Mutations in a nanobody against a DUF4258 domain-containing protein

The target is a DUF4258 domain-containing protein from Bacillaceae, and the binder is a nanobody.

Target sequence: MKERERGRLRNDHMKAYWEKEMEAIREVVLSGENILSSHIINQMNKRNISVQEVAATLLNGKIVEGYDIGDYSGYRNPNIFRTVVCELRENYYVIVGLALSYSGSTIKIENFNTVYSRNNFTKKIQCLISY

Starting nanobody: QVQLVESGGGLVQPGRSLRLSCAASGYIVRLYIMAWYRQAPGKQRELVASIFPDGSTRYADSVKGRFTISRDNGKNTVYLQMNSLKPEDTAVYYCNVRNQNYWGQGTQVTVSS

Co-folded model of the target and the binder:
């Protein structure tokens, strides 16, 4: 509970940085670099999410949640984490969890941690994306 | 770098039709959620219609059944066909990429007797 509340407050303060990160993510997608592993492709197939939907989410979506290295005592991931959400059509949302790394000012997508969809979304998700 | 140029507005009588065009450069329109917005004097800009990368569309309730958004990927252009125009449709109409902060000059639509 306290970690969730602290994470939410941090997310609100980090939104300006996330807009810059979204620009970089879009550039990676437009470059055509193949960044999908067999694991995430299998997850996408199980959930009926196409490569085109993931690309559209990254080109049109926004970061709504994220954690940096050391943000919580329990967060030990060597990469930063970002959740990108996009409504791709009426009442259909795709959510993509990304691990990112920095090399100087350059951002690299290291991994797709999760990809899933929702036909409707909870009050929590709606509040996050309305910003 | 990104340019969206709206055209096709004008002065028309109620019940008539207009077709707006949005020529895009710097974006490949099929990859983005493209949208039409409108703003009447003293009012907030409102979303009118969207076309998604998969070709599906969404409309504001006030224009459903009267307006149609479409695109021509070969011409990299988005259209808004506006039928059965009403005085309440009077506004400056803007084309934009959803979740982006780029606005063209807009095109004026005036519906008056």
């Amino acid at each position: 509970m306290k970690e969730r509340e602290r994470g939410r407050l941090r997310n609100d303060h980090m939104k300006a940085y996330w807009e810059k990160e979204m620009e970089a993510i879009r550039e990676v997608v437009l470059s055509g670099e193949n960044i999908l592993s067999s694991h995430i492709i299998n997850q996408m197939n199980k959930r009926n999410i196409s490569v085109q939907e993931v690309a559209a989410t990254l080109l049109n979506g926004k970061i709504v949640e994220g954690y940096d290295i050391g943000d919580y005592s329990g967060y030990r991931n060597p990469n930063i984490f970002r959740t990108v959400v996009c409504e791709l059509r009426e009442n259909y949302y795709v959510i993509v969890g990304l691990a990112l790394s920095y090399s100087g000012s350059t951002i690299k997508i290291e991994n797709f941690n999760t990809v899933y969809s929702r036909n409707n979304f909870t009050k929590k998700i709606q509040c996050l994306i309305s910003y | 770098q990104v340019q969206l140029v709206e055209s096709g507005g004008g002065l028309v009588q109620p019940g008539r039709s207009l077709r707006l065009s949005c020529a895009a450069s710097g974006y490949i329109v099929r990859l983005y959620i493209m949208a039409w917005y409108r703003q009447a004097p003293g009012k907030q800009r409102e979303l009118v219609a969207s076309i998604f990368p998969d070709g599906s569309t969404r409309y504001a309730d006030s224009v459903k059944g009267r307006f149609t958004i479409s695109r021509d990927n070969g011409k990299n252009t988005v259209y808004l066909q506006m039928n059965s125009l009403k005085p309440e449709d009077t506004a400056v109409y803007y084309c934009n990429v959803r979740n982006q902060n780029y606005w063209g000059q807009g095109t004026q639509v005036t519906v008056s007797s």

The structures here are computed, not measured, and each effect on binding is likewise a computational call, based on how a structure prediction model scored the interface.

The first mutant carried p.Ser56Tyr in CDR2, the second binding loop (residues are counted sequentially along each chain). In the parent, here the starting nanobody, Ser56 made only slight contact with Arg89 of the target. Binding with p.Ser56Tyr was predicted to worsen, and the parent was kept. The model did not settle on a reliable placement for the mutant, so no new contacts can be read. A bulky aromatic ring may be hard to accommodate where a small serine had sat.

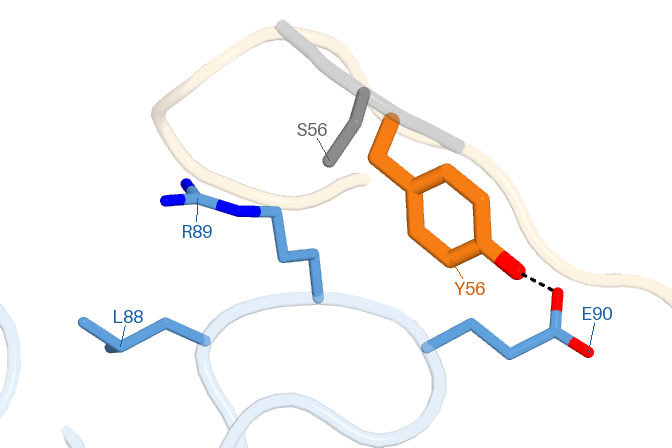
Close-up of p.Ser56Tyr, with the old side chain in gray, the new one in orange and target residues Leu88, Arg89 and Glu90 in blue. The close-ups each come from a single predicted structure, whose polar contacts are dashed; a bond that most other predictions lack is treated as absent in the text.

The next mutant carried p.Tyr27Gln, at the start of CDR1. Tyr27 had no lasting contact with the target. With p.Tyr27Gln in place, the target was predicted to be engaged better than by the parent, and this mutant became the new parent. Gln27 itself only grazed the target's Leu30, but its neighbors gained more: Ile28 now rested against Leu30, Tyr32 against Leu59, and the side chain of Asn99 in CDR3 hydrogen-bonded to the backbone of Gly61. Swapping a large ring for a smaller polar side chain may have let the loop settle closer to the target.

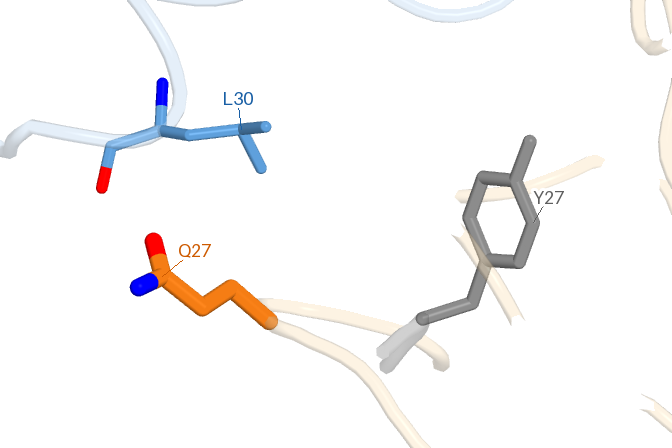
Close-up of p.Tyr27Gln near target residue Leu30, with the old binder laid onto the new pose.

Four mutations were then combined: p.Ile28Asp/p.Phe52Arg/p.Asp54Gln/p.Arg58Glu. In the parent, Ile28 lay against Leu30, Phe52 covered Leu88 and Arg89, Asp54 formed a salt bridge with Arg89, and Arg58 formed one with Glu87 while also touching Glu90. Following these mutations, the binder–target complex showed severely impaired binding in the model, and the parent stayed. No dependable arrangement emerged. The charges now clash with the target's, since Arg52 would face Arg89 and Glu58 would face Glu87 and Glu90. That probably hurt, although the four effects cannot be separated.

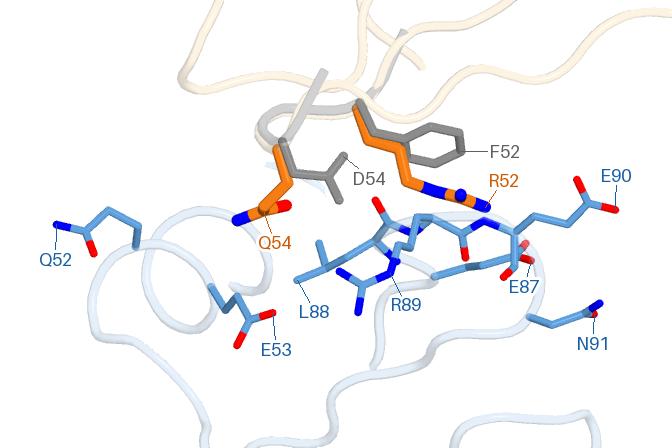
Close-up of p.Phe52Arg and p.Asp54Gln, with the mutant laid onto the parent's pose and target residues Gln52, Glu53, Glu87, Leu88, Arg89, Glu90 and Asn91 drawn.

Next came p.Phe52Ile alone, in CDR2. Phe52 was the residue lying over Leu88 and Arg89 on a strand of the target. From what the model says, p.Phe52Ile likely diminishes binding, and by a wide margin, so the parent was unchanged. The mutant's contacts could not be assigned with any confidence. Isoleucine is still hydrophobic, which suggests that greasiness alone is not enough here and that the aromatic ring matters.

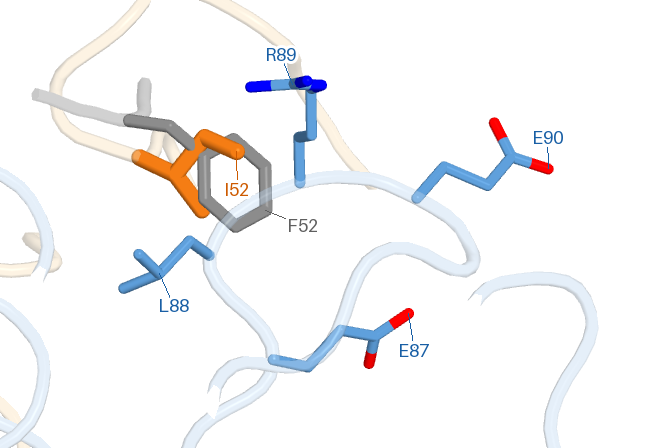
Close-up of p.Phe52Ile, with target residues Glu87, Leu88, Arg89 and Glu90 drawn.

The following mutant combined p.Leu31Pro/p.Ile33Arg/p.Phe52Ile/p.Ser56Thr. In CDR1, Leu31 touched Leu59 and Ile33 touched Asn60, and the backbone of each hydrogen-bonded to Asn60. Phe52 covered Leu88 and Arg89, and Ser56 made its slight contact with Arg89. With all four in place, the binder appeared to underperform the parent badly in the model, and it was not carried forward. The predicted pose was too uncertain to interpret. Because p.Phe52Ile alone had already been predicted to be very damaging, it could account for much of this result, which leaves the other three mutations unjudged.

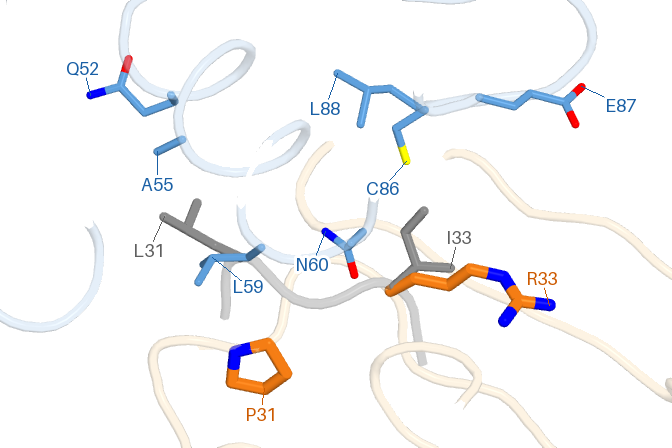
Close-up of p.Ile33Arg and p.Leu31Pro, with the mutant laid onto the parent's pose and target residues Gln52, Ala55, Leu59, Asn60, Cys86, Glu87 and Leu88 drawn.

p.Tyr102Lys was tried next, near the end of CDR3. Tyr102 had no lasting contact with the target. Binding with p.Tyr102Lys was predicted to hold at about the same level, and the parent was retained. Lys102 found no lasting contact either, so a neutral result is unsurprising: the position seemed to be a bystander in this background.

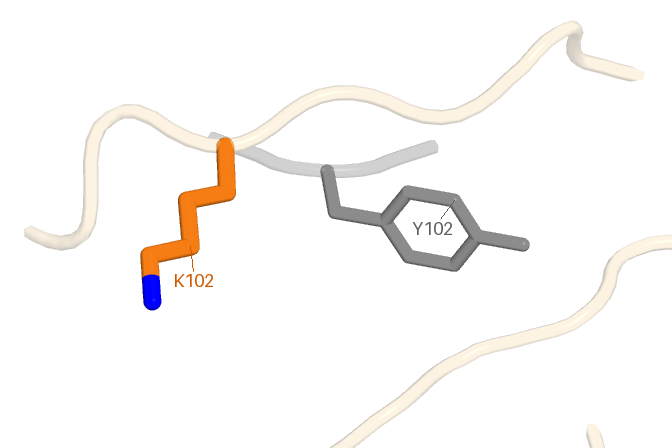
Close-up of p.Tyr102Lys, where no target residue is close enough to be drawn.

The next mutation was p.Ile28Pro in CDR1, replacing the isoleucine that lay against Leu30. With p.Ile28Pro in place, the target was predicted to be engaged about as well as by the parent, which stayed in use. Pro28 made no lasting contact, but Gln27 moved onto Leu30 and Arg98 formed a salt bridge with Glu87. Against that, Leu31 and Tyr32 lost their contacts with Leu59, and Asn99 lost its hydrogen bond to the backbone of Gly61. The gains and losses may roughly have cancelled.

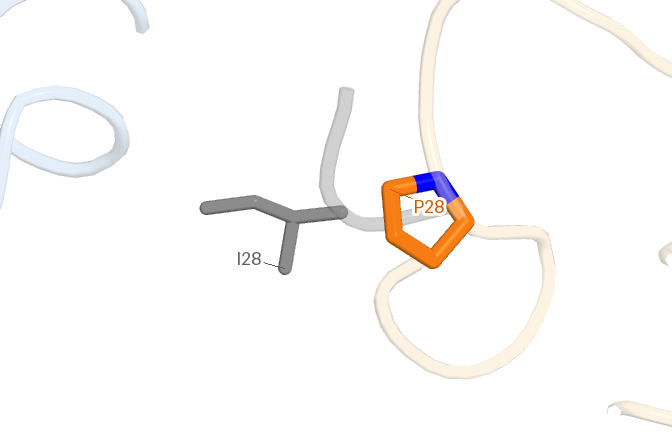
Close-up of p.Ile28Pro, with the old binder laid onto the new pose and no target residue close enough to be drawn.

Another group of four followed: p.Leu31Arg/p.Tyr32Val/p.Arg58Ser/p.Asn99Met. In the parent, Leu31 and Tyr32 both lay against Leu59, with the backbone of Leu31 also bonded to Asn60. Arg58 paired with Glu87 and touched Glu90, while the Asn99 side chain hydrogen-bonded to the backbone of Asn60 and Gly61. Following these mutations, the binder–target complex showed heavily impaired binding by the model's reckoning, and the parent remained. No trustworthy pose was available. One plausible contributor is that serine carries no charge to pair with Glu87, but the mutant does not show which change cost the most.

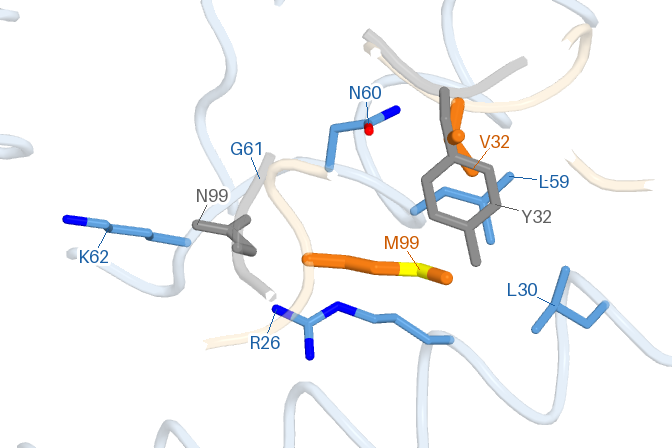
Close-up of p.Asn99Met and p.Tyr32Val, with target residues Arg26, Leu30, Leu59, Asn60, Gly61 and Lys62 drawn.

p.Ile33Tyr then tested CDR1 position 33 by itself. Ile33 met Asn60 twice, through a backbone hydrogen bond and through side-chain contact. From what the model says, p.Ile33Tyr likely diminishes binding strongly, so the parent was kept. The model offered no firm placement to compare. Tyrosine is much larger than isoleucine, and there may be no room for it at this spot.

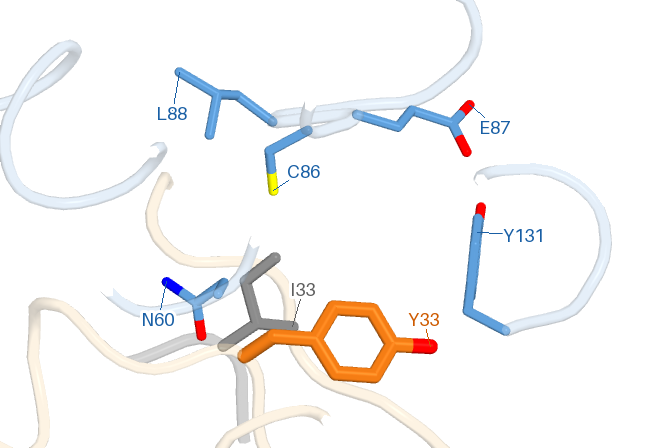
Close-up of p.Ile33Tyr, with target residues Asn60, Cys86, Glu87, Leu88 and Tyr131 drawn.

The next mutant joined p.Ile28Trp/p.Ser56Thr/p.Arg98Lys/p.Asn99Phe. Ile28 lay on Leu30, Ser56 lightly touched Arg89, Arg98 in CDR3 sat against Asn60, and Asn99 held the backbone of Asn60 and Gly61 through its side chain. With these four in place, the binder appeared to fall far short of the parent in the model, and the parent went forward unchanged. Its contacts could not be resolved. Phenylalanine cannot replace the side-chain hydrogen bonds of asparagine, which may have contributed, though nothing here isolates that mutation.

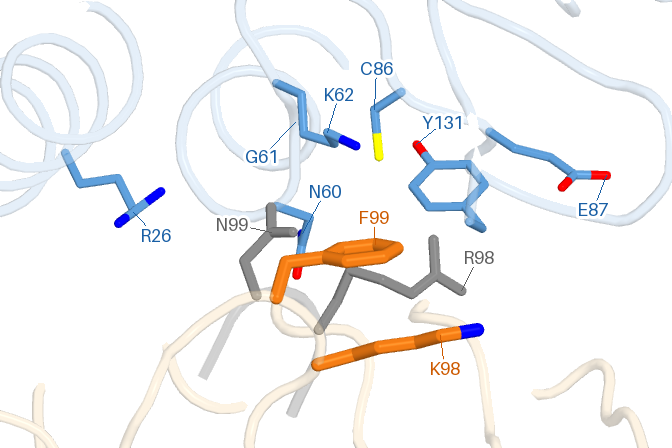
Close-up of p.Asn99Phe and p.Arg98Lys, with target residues Arg26, Asn60, Gly61, Lys62, Cys86, Glu87 and Tyr131 drawn.

p.Leu31Phe came next in CDR1. Leu31 touched Leu59 with its side chain and hydrogen-bonded to Asn60 with its backbone. Binding with p.Leu31Phe was predicted to worsen greatly, and the parent held its place. No clear pose came out for the mutant. Both residues are hydrophobic, so the larger size and flat ring of phenylalanine are the likelier problem.

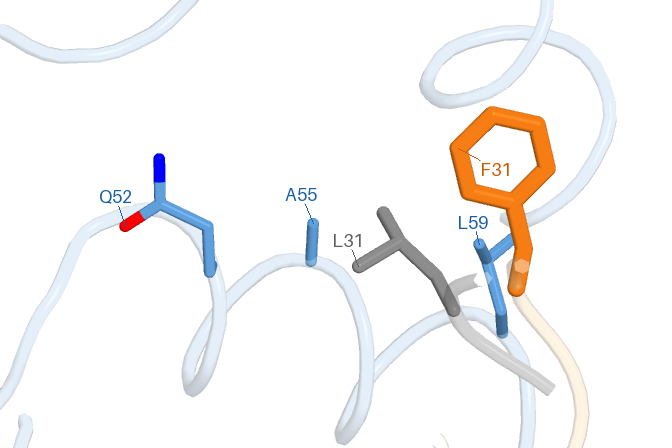
Close-up of p.Leu31Phe, with target residues Gln52, Ala55 and Leu59 drawn.

p.Phe52Met returned to the CDR2 position that covered Leu88 and Arg89. With p.Phe52Met in place, the target was predicted to be engaged far worse than by the parent, which was retained. This time the contacts could be read: Met52 still touched Leu88 but no longer Arg89, while Arg98 picked up a contact with Tyr131. Methionine is flexible and has no ring, which may be why it did not hold both target residues as phenylalanine had.

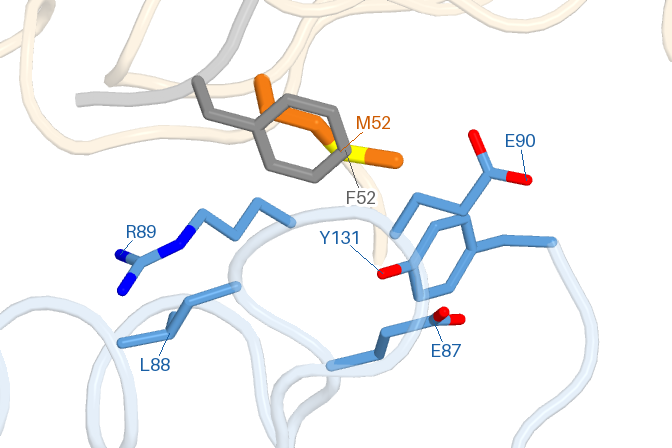
Close-up of p.Phe52Met, with target residues Glu87, Leu88, Arg89, Glu90 and Tyr131 drawn.

The next mutant combined p.Gln27Leu/p.Tyr32Gln/p.Phe52Val/p.Arg98Leu. Gln27 grazed Leu30, Tyr32 lay against Leu59, Phe52 covered Leu88 and Arg89, and Arg98 rested on Asn60. Following these mutations, the binder–target complex showed much weaker predicted binding, and the parent stayed as it was. The pose was again unclear. Losing the ring at position 52 is a likely contributor, given the two single mutants already tried there, but the other three changes cannot be assessed.

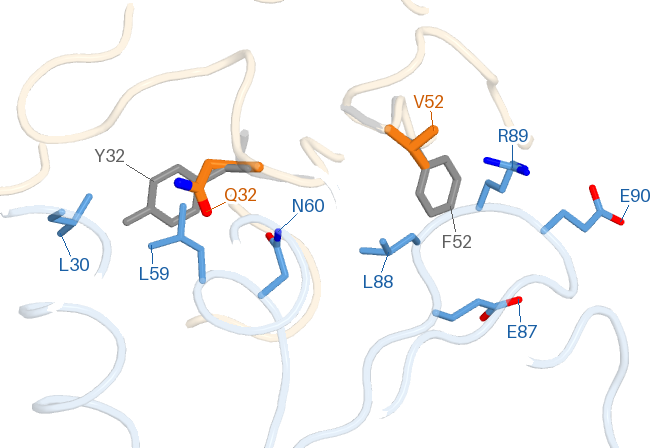
Close-up of p.Tyr32Gln and p.Phe52Val, with the mutant laid onto the parent's pose and target residues Leu30, Leu59, Asn60, Glu87, Leu88, Arg89 and Glu90 drawn.

p.Ile33Val made a smaller change at position 33, where isoleucine met Asn60 through both backbone and side chain. From what the model says, p.Ile33Val likely diminishes binding, though less drastically than tyrosine had, and the parent was kept. Val33 kept both interactions with Asn60, so the contacts do not explain the loss. Valine is slightly smaller than isoleucine and may fill the space less completely.

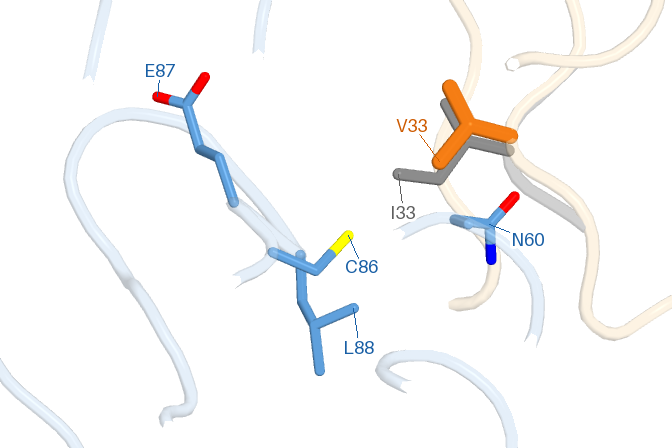
Close-up of p.Ile33Val, with target residues Asn60, Cys86, Glu87 and Leu88 drawn.

p.Phe52Leu was another single change to the residue covering Leu88 and Arg89. With p.Phe52Leu in place, the binder appeared to underperform the parent by a large margin in the model, and the parent was unchanged. No reliable contacts could be read. Like isoleucine and methionine, leucine is hydrophobic but not aromatic, which again points to the ring.

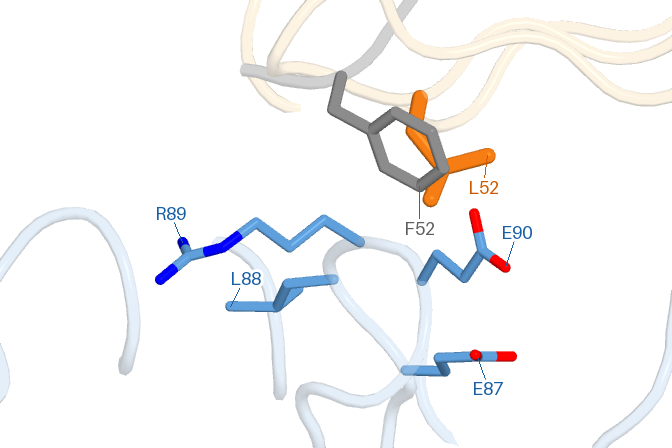
Close-up of p.Phe52Leu, with target residues Glu87, Leu88, Arg89 and Glu90 drawn.

The next mutant carried p.Ile28Pro/p.Leu31Ile/p.Gln100His/p.Tyr102Lys. Ile28 lay on Leu30, Leu31 touched Leu59 and bonded to Asn60 through its backbone, and neither Gln100 nor Tyr102 had a lasting contact. Binding with these four mutations was predicted to improve, and the mutant became the new parent. Ile31 kept both of its predecessor's interactions. His100 contacted and hydrogen-bonded to Arg26, and its side chain also bonded to the backbone of Leu59. Lys102 formed a salt bridge with Glu23, Asn101 hydrogen-bonded to Glu19, Gln27 moved onto Leu30, and Asn99 touched Gly61. In exchange, Asp54 lost its salt bridge with Arg89, and Asn99 its hydrogen bond to the Gly61 backbone. The fuller use of CDR3 probably outweighed those losses. p.Ile28Pro and p.Tyr102Lys had each been neutral alone, but credit cannot be divided among the four.

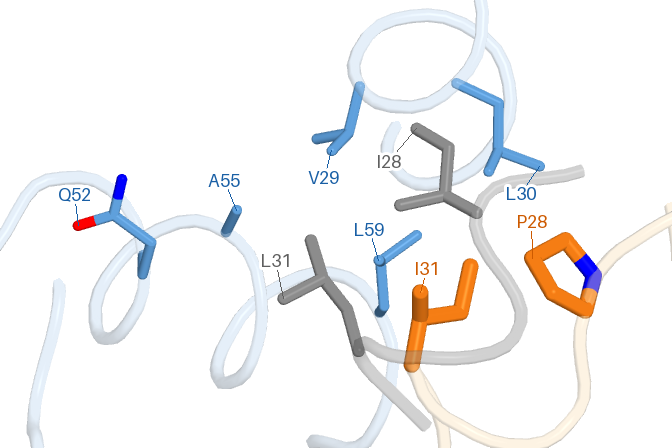
Close-up of p.Leu31Ile and p.Ile28Pro, with target residues Val29, Leu30, Gln52, Ala55 and Leu59 drawn.

p.Pro53Leu was then introduced in CDR2, where Pro53 had no lasting contact with the target. With p.Pro53Leu in place, the target was predicted to be engaged better than by the parent, and the mutation was carried forward. Leu53 made light contact with Ala56 and Leu88. A modest hydrophobic gain beside two nonpolar target residues is a reasonable explanation.

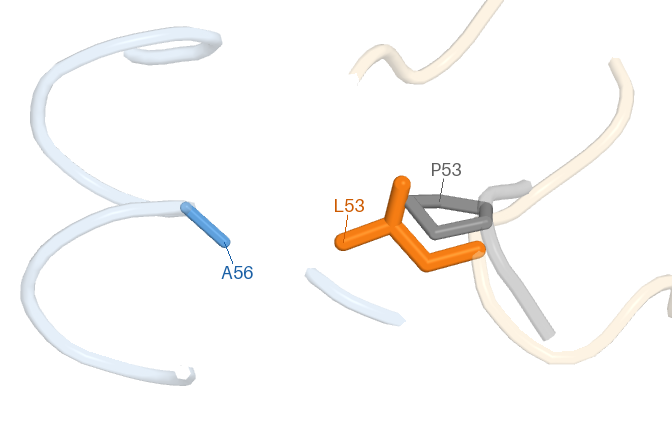
Close-up of p.Pro53Leu, with target residue Ala56 drawn.

That mutant was the best design overall, and the model ranked it far better than the starting nanobody. It carries p.Tyr27Gln/p.Ile28Pro/p.Leu31Ile/p.Pro53Leu/p.Gln100His/p.Tyr102Lys.

Final nanobody: QVQLVESGGGLVQPGRSLRLSCAASGQPVRIYIMAWYRQAPGKQRELVASIFLDGSTRYADSVKGRFTISRDNGKNTVYLQMNSLKPEDTAVYYCNVRNHNKWGQGTQVTVSS

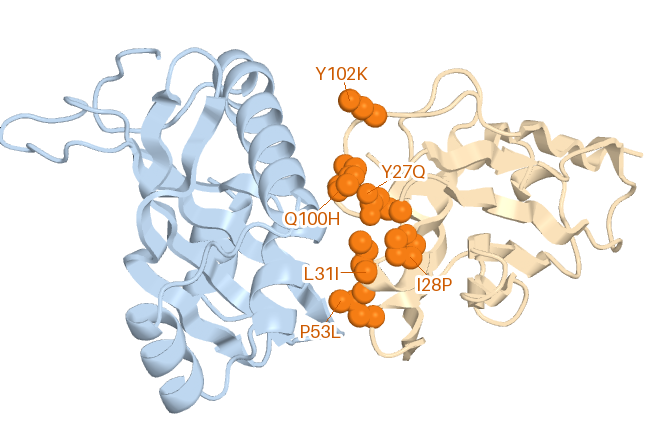
The whole final complex, with the target in pale blue, the binder in pale orange and the side chains that differ from the start shown as orange spheres.

Taken together, the predictions favor a binder that fills a few hydrophobic spots precisely and surrounds them with matched polar contacts. Position 52 is the clearest case. It wants phenylalanine over the target's Leu88 and Arg89, since isoleucine, methionine and leucine were each predicted to be far worse on their own. Position 33 wants isoleucine against Asn60 and Leu88: valine was predicted to be worse and tyrosine much worse. Position 31 wants a branched aliphatic side chain beside Leu59. Leucine served there, and isoleucine was accepted within a favorable group, but phenylalanine should be avoided.

Around that core, Arg58 pairs with Glu87, and the side chain of Asn99 bonds to the backbone of Asn60. Both are worth keeping, although their replacements were tested only in groups. In CDR3, His100 near Arg26 and Leu59, and Asn101 near Glu19, belong to the favored design. A lysine at 102 can reach Glu23, but did nothing alone in the earlier background. The salt bridge from Asp54 to Arg89 looks dispensable, as it was lost in a mutant predicted to be better.

At the edges, glutamine is preferred to tyrosine at position 27, proline is tolerated at 28, and leucine is preferred to proline at 53. Tyrosine at 56 is best avoided. More generally, the predictions advise against adding bulk where CDR1 meets Leu59 and Asn60. Charge argues, more tentatively, against placing acidic side chains opposite Glu87 and Glu90 or basic ones opposite Arg89.